Editing a minibinder against a Spirochaetia DNA methyltransferase

The target, methylated-DNA--[protein]-cysteine S-methyltransferase from Spirochaetia: MHRKAFYEPGNAVGGSSLLPGGKSSIPRKKNQFLWKYVAGFSYYRTMKSMESITWHLESLNNGCALVATSERGIAALYLGNDETRLLEDLRQDFPHSSLAPEKNFQPVLNSDGRPAMPVPPLDLRGTEFQRKVWHALQSIPEGQTRTYGEIAASTGNPGAARAVGQACGANRLAVLVPCHRALPANGGMGGFRWGAHWKEWLLQMEAVPRRKTA

The starting design, a 94-residue minibinder: MSREEVIEKFIMEEVQREFKMFFEPLIEVLEDEEDKKNLSEVKEVIEEKDLEKLYRLLKEKYELYKSKDEVLAKLFEKFMESIKEKMEALRRRR

Predicted starting complex, target first:
């Protein structure tokens, strides 16, 4: 869960301004109180202007994808059936970014969920361990899977299977960082940030043999 | 919903979030009834989802306060700037 926005009512960056002449027609406490909201709103807008992320929606046979792009590449790809929920997830993942819709986009996925070519650059934001896991996931070919333990070993961290599962849950790029190809050793489906239905759909599309649901 | 409707809804939700975070709390805490009324009028127009009307109302409130209460005037001015940017973004997406 992302941290709440920088400003909440009552938690303001203090700002004060003296009117010309050193006196105010407004009571001092009211003036100081109101300036907190001006300062808070100004700060909020300034933080939003520091990074611009564009987003668009793509139709898939199983629902839709929300794709978000930064200066460095694709920063998010979410799967779901409710555009409002997908956009709220985007706000939560990028609370300090300006989010703008984009209508002139190159599709990132085919309607069957496979990446369209050419594969664009990815903007992977995470800890060093998370990025190691996500890079390892990108090495798993379509139609194959690995256990969380196997992925942990491939990152040089044998025994870290649970932490690999947590890194999979932190993945913001469905399909392009293919965490749907990571499974628990027990033969179950495991978790998937966008829900078991989407994980099963992707694995079926890739012709992975059917597995028990978690 | 069409993709255009999703975009319009998203932009209006951003307007509503900004108002809720930085303006709506003032309605509860300001003592001057005219100040409360002026903020409540903005809330009502936001619910109508008409950015042009909202911008005009904010300009009227800015002009009302600019010689009367510089802090409230500044707040309305900042919101006007935000709304103008959103109107421009919406026109480019249509």
């Amino acid at each position: 869960m992302h941290r709440k926005a920088f400003y909440e009512p009552g938690n303001a960056v203090g700002g004060s301004s003296l009117l010309p002449g050193g006196k105010s027609s407004i009571p001092r406490k009211k003036n100081q109180f109101l300036w907190k909201y001006v300062a808070g709103f100004s700060y909020y807008r300034t933080m939003k202007s520091m990074e611009s992320i564009t987003w668009h929606l793509e139709s898939l046979n199983n629902g839709c994808a929300l794709v978000a792009t930064s200066e460095r590449g694709i920063a998010a790809l979410y799967l779901g059936n409710d555009e409002t929920r997908l956009l709220e997830d985007l706000r939560q993942d990028f609370p300090h970014s300006s989010l703008a819709p984009e209508k002139n986009f190159q599709p990132v996925l085919n309607s069957d969920g496979r990446p369209a070519m050419p594969v664009p650059p990815l903007d992977l934001r995470g800890t060093e361990f998370q990025r190691k896991v996500w890079h390892a996931l990108q090495s798993i070919p379509e139609g194959q899977t690995r256990t969380y333990g196997e992925i942990a070993a491939s990152t040089g961290n044998p025994g870290a299977a649970r932490a690999v599962g947590q890194a999979c849950g932190a993945n913001r790029l469905a399909v392009l960082v293919p965490c749907h190809r990571a499974l628990p050793a027990n033969g179950g489906m495991g978790g998937f940030r966008w829900g078991a239905h989407w994980k099963e759909w992707l694995l079926q599309m890739e012709a992975v043999p059917r597995r028990k649901t978690a | 919903m069409s993709r255009e409707e999703v975009i319009e809804k998203f932009i209006m939700e951003e307007v509503q979030r900004e108002f809720k975070m930085f303006f709506e709390p003032l309605i509860e805490v300001l003592e001057d009834e005219e100040d409360k009324k002026n903020l409540s009028e903005v809330k009502e127009v936001i619910e109508e989802k008409d950015l042009e009307k909202l911008y005009r109302l904010l300009k009227e409130k800015y002009e009302l306060y600019k010689s009367k209460d510089e802090v409230l005037a500044k707040l309305f001015e900042k919101f006007m700037e935000s709304i103008k940017e959103k109107m421009e973004a919406l026109r480019r997406r249509r």

The binder's first and fourth helices cover a largely hydrophobic target helix running from Phe33 to Arg45. The first also reaches a neighbouring patch, where the target's Trp55, Leu87, Leu99 and Pro101 lie near the charged Glu88 and Arg91. Every structure and binding effect here is computed, not measured.

The first step, E13R, ranks about level with the start. The binder's Glu13, in the first helix, forms a salt bridge with the target's Arg91, while arginine pairs with nearby Glu88. One ion pair seems to substitute for another, and the glutamate stays.

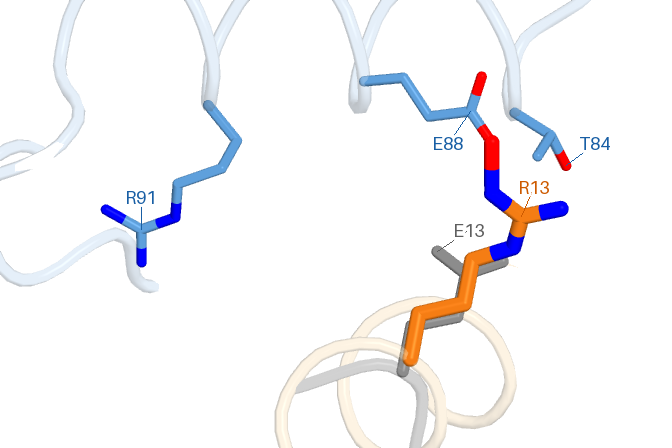
E13R beside the target's Thr84, Glu88 and Arg91, with the old side chain gray, the new one orange and target residues blue. Only one of the repeated predictions is pictured each time, with dashes for its possible hydrogen bonds; the text follows the consensus of the predictions, so the two can differ.

One turn along, R17I also makes little difference to the ranking. Isoleucine still lies against the target's Arg91, shedding both a like-charge clash with it and a salt bridge to Glu88. These may cancel, and the edit is not kept.

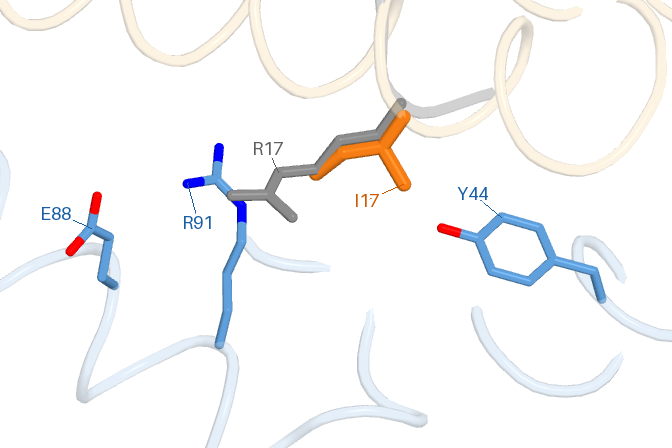
R17I with the target's Tyr44, Glu88 and Arg91.

V71T and R93H, both in the fourth helix, together rank better and are carried forward. Threonine touches the target's Leu34 and Trp35, as valine did. Where arginine only grazed a target loop, histidine nestles against Pro101 through Lys103 and hydrogen-bonds to the backbone. That is a plausible source of the gain, though neither edit is tested alone.

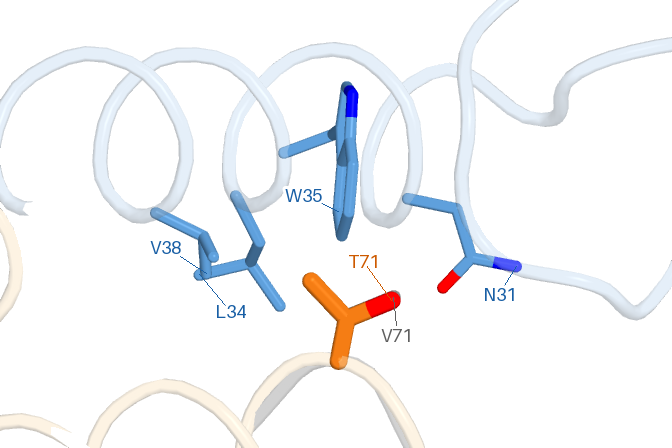
V71T with the target's Asn31, Leu34, Trp35 and Val38.

F10W with D35S scores far below the best design so far. The binder's Phe10 sits among the target's Trp55, Leu87, Arg91 and Leu99, and tryptophan keeps those neighbours, though its larger ring may fit less comfortably. In the second helix, serine gives up Asp35's salt bridge to the target's Lys30. Either edit could be responsible.

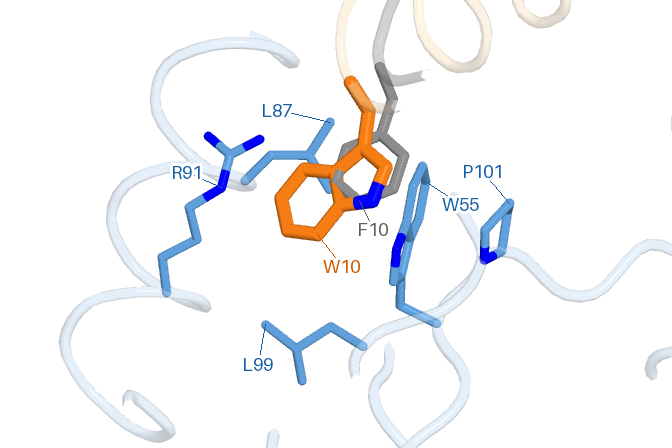
F10W among the target's Trp55, Leu87, Arg91, Leu99 and Pro101.

On its own, F10S is predicted to bind far more weakly, and the model can no longer place the binder reliably. A small polar serine cannot fill the space the phenyl ring occupied, which suggests that Phe10 anchors the interface.

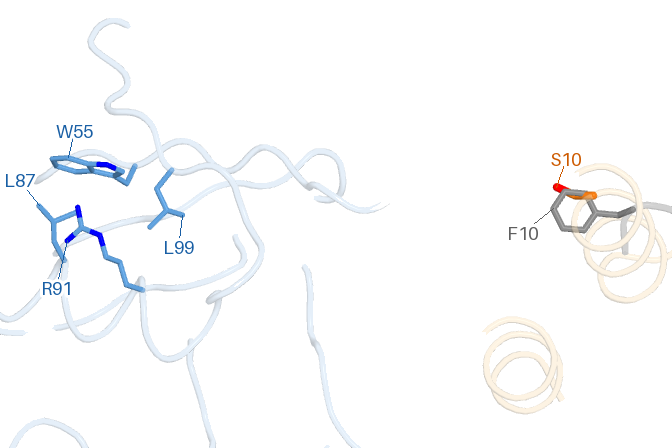
F10S with the target's Trp55, Leu87, Arg91 and Leu99.

The next step, E85A, ranks worse. Removing this fourth-helix carboxylate breaks a salt bridge to the target's Arg45, and the binder adopts a different pose, with alanine just brushing the target's Ala100. The ion pair probably helps hold the helix in register.

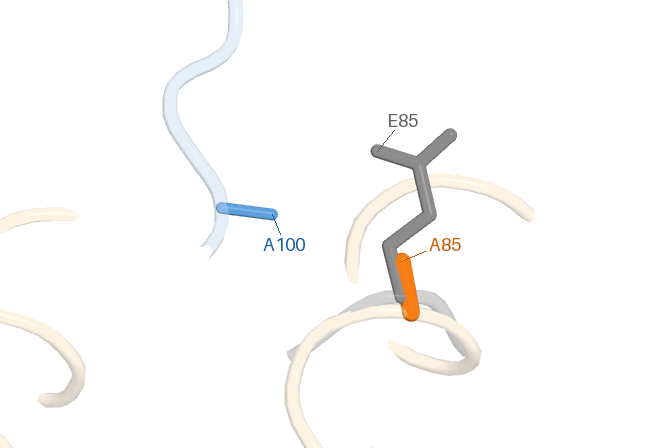
E85A near the target's Ala100, with the old binder laid onto the new pose.

R3L leaves the ranking essentially unchanged and is set aside. Near the binder's N-terminus, Arg3 hydrogen-bonds to the target's Ser59 and the backbone of Leu57, whereas leucine hardly reaches Leu57. Those bonds appear dispensable, perhaps because water can replace them.

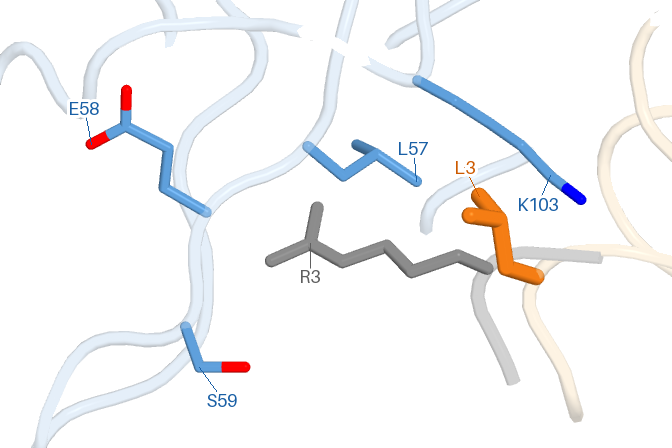
R3L with the target's Leu57, Glu58, Ser59 and Lys103.

Combining R3L with I7Q makes the design far less likely to bind, by the model. Leu3 now has no lasting contact, and since R3L alone was harmless, suspicion falls on I7Q. Glutamine still meets the target's Pro101, but a polar amide is presumably a poorer partner for that ring than isoleucine.

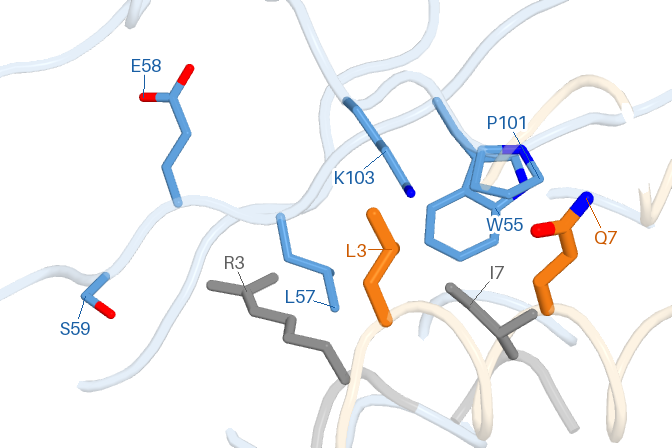
R3L and I7Q with the target's Trp55, Leu57, Glu58, Ser59, Pro101 and Lys103.

I7L plus E70Q ranks far worse. Leucine keeps the contact with the target's Pro101, although the binder's His93 loses its hydrogen bond there. At the start of the fourth helix, glutamine loses only Glu70's faint touch on the target's Gly21. Isoleucine's exact shape may matter, but the pair leaves that open.

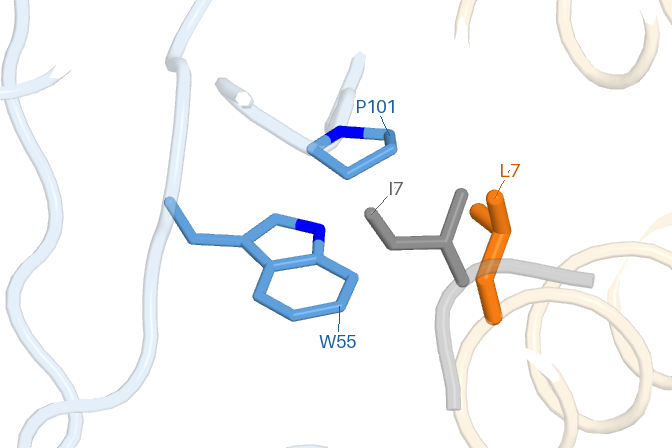
I7L beside the target's Trp55 and Pro101.

With E13D and E70R, the design scores on a par with the best so far, and neither is kept. The shorter aspartate loses the salt bridge to the target's Arg91, and Arg70 finds no stable partner. Both positions seem tolerant, which points, without proof, to I7L in the previous step.

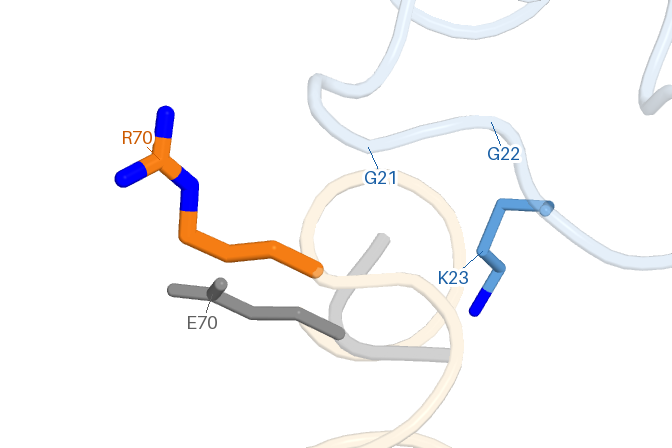
E70R near the target's Gly21, Gly22 and Lys23.

S82Y is predicted to bind much more weakly. In the fourth helix, Ser82 hydrogen-bonds to the target's Arg45, while tyrosine presses against both Arg45 and Phe41. The binder's Glu18 and Phe23 lose touch with Phe41, so the bulky ring may be crowding an already occupied surface.

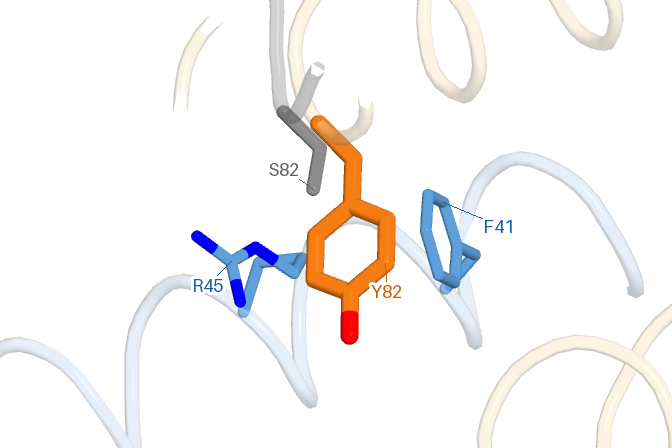
S82Y with the target's Phe41 and Arg45.

T71A ranks better and joins the best design so far. Alanine retains threonine's contacts with the target's Leu34 and Trp35, while the binder's Glu70 now reaches Trp35 and its Leu75 reaches Tyr37. A smaller side chain likely lets the two helices settle closer together.

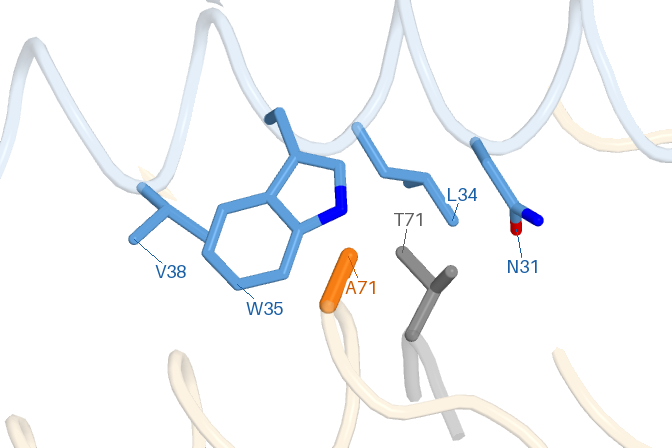
T71A with the target's Asn31, Leu34, Trp35 and Val38.

Together, E18Y and D32R score far lower. The binder's Glu18 lay along the target's Phe41 and Tyr44, but tyrosine makes no lasting contact. Arginine, at a previously unengaged loop position, reaches the target's Ser25 and forms a backbone hydrogen bond. The pose changes, and the contacts cannot say which edit drives it.

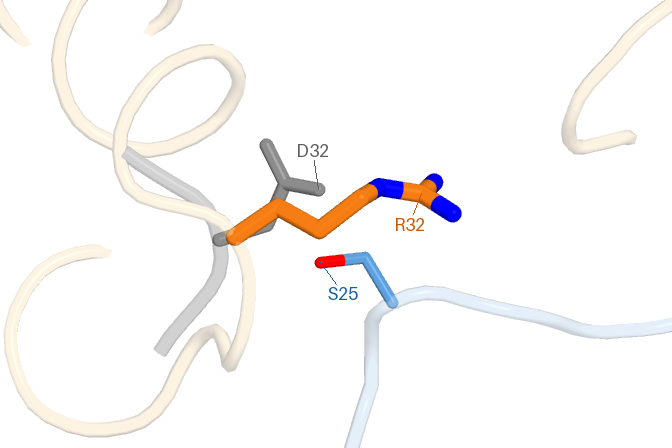
D32R beside the target's Ser25, with the old binder laid onto the new pose.

F22K with E31D ranks far worse, leaving no dependable model of the complex. The binder's Phe22 rests on the target's Gly40, Phe41 and Tyr44, while its loop residue Glu31 only skims Lys23 and Ser24. Putting a charge on that aromatic patch is the likelier cause, though it is not isolated.

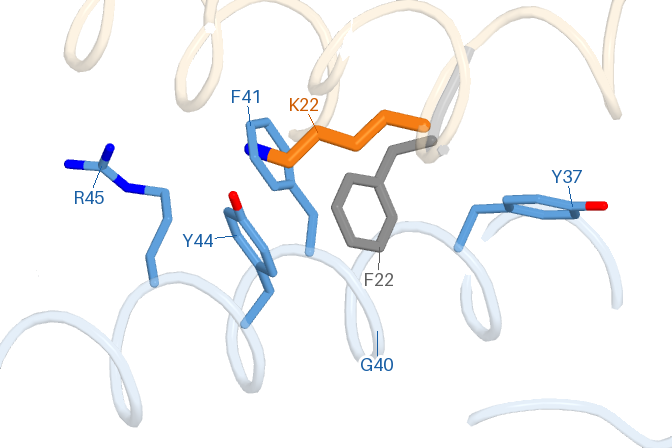
F22K with the target's Tyr37, Gly40, Phe41, Tyr44 and Arg45, the variant laid onto the earlier design's pose.

A71V and S82I make binding much less likely, by the model, and the pose shifts. Valine leaves the target's Leu34 and Trp35 and only grazes Val38, while isoleucine loses serine's light contact with Arg45. Both add bulk, which may push the fourth helix away. Valine did fit in the starting design, so it may not be the main cause.

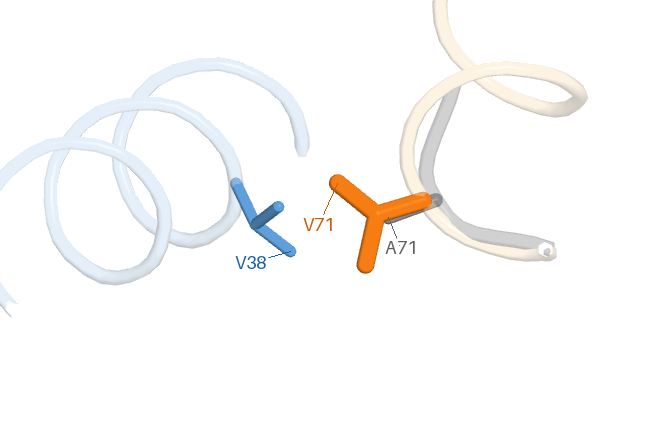
A71V near the target's Val38, with the old binder laid onto the new pose.

The pair I7M and K78T scores far below the best design so far. Methionine keeps the target's Pro101 but loses Trp55, which Ile7 touches by this stage. In the fourth helix, threonine keeps the target's Phe41 but loses Lys78's contact and hydrogen bond with Ser42. Either loss could contribute.

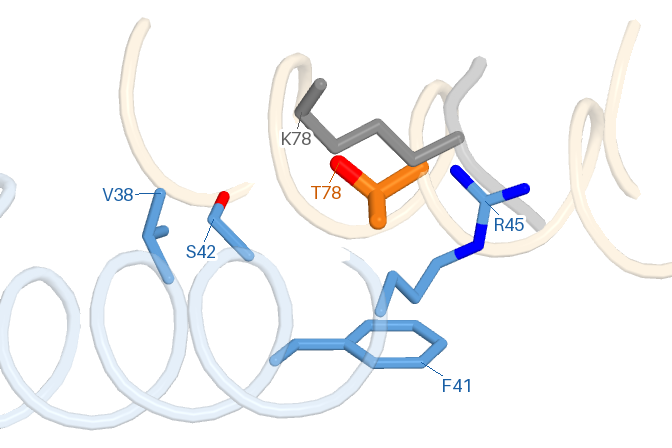
K78T with the target's Val38, Phe41, Ser42 and Arg45.

K78L with A89I is predicted to bind more tightly, and both are kept. Leucine also gives up the bond to the target's Ser42, but lies against Phe41 and Arg45. Further along the helix, isoleucine reaches the target's Pro101, which alanine did not. Added hydrophobic contact probably helps, though the credit cannot be divided.

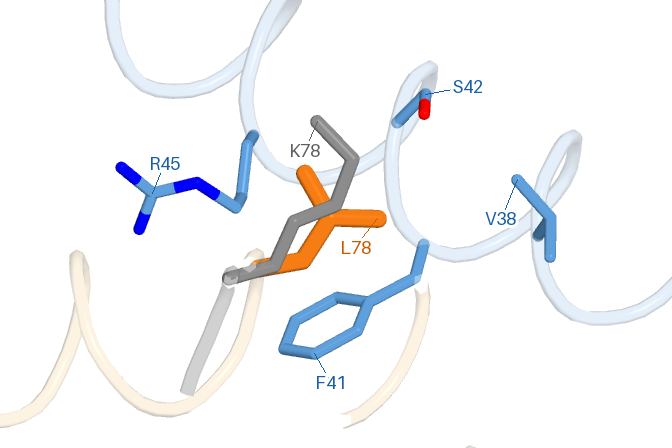
K78L with the target's Val38, Phe41, Ser42 and Arg45.

That design is the overall best. It carries V71A, K78L, A89I and R93H, ranks far better than the start, and has a confidently predicted interface.

The final sequence: MSREEVIEKFIMEEVQREFKMFFEPLIEVLEDEEDKKNLSEVKEVIEEKDLEKLYRLLKEKYELYKSKDEALAKLFELFMESIKEKMEILRRHR

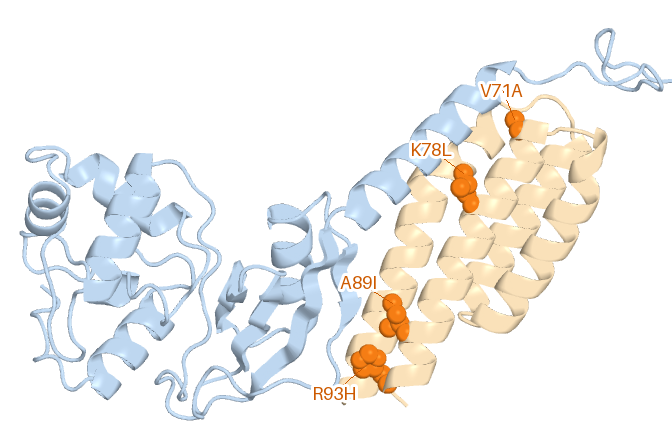
The whole final complex, target pale blue and binder pale orange, with side chains that differ from the start as orange spheres.

Against this target, the predictions favor hydrophobic side chains of well-matched size. On the binder's first helix, that means phenylalanine at position 10 among the target's Trp55, Leu87 and Leu99, isoleucine at 7 against Pro101 and, less certainly, phenylalanine at 22 over Phe41 and Tyr44. On the fourth helix, they favor alanine at 71 against the target's Leu34 and Trp35, a small residue at 82, and glutamate at 85 to pair with Arg45. Leucine at 78 by the target's Phe41, and isoleucine at 89 and histidine at 93 by its Pro101, belong to the best design, though each arrived with another edit.

The binder's positions 3, 13, 17 and 70 appear forgiving. What the predictions disfavor is polar replacements at its hydrophobic anchors, bulk at position 82, and loss of the salt bridge to the target's Arg45.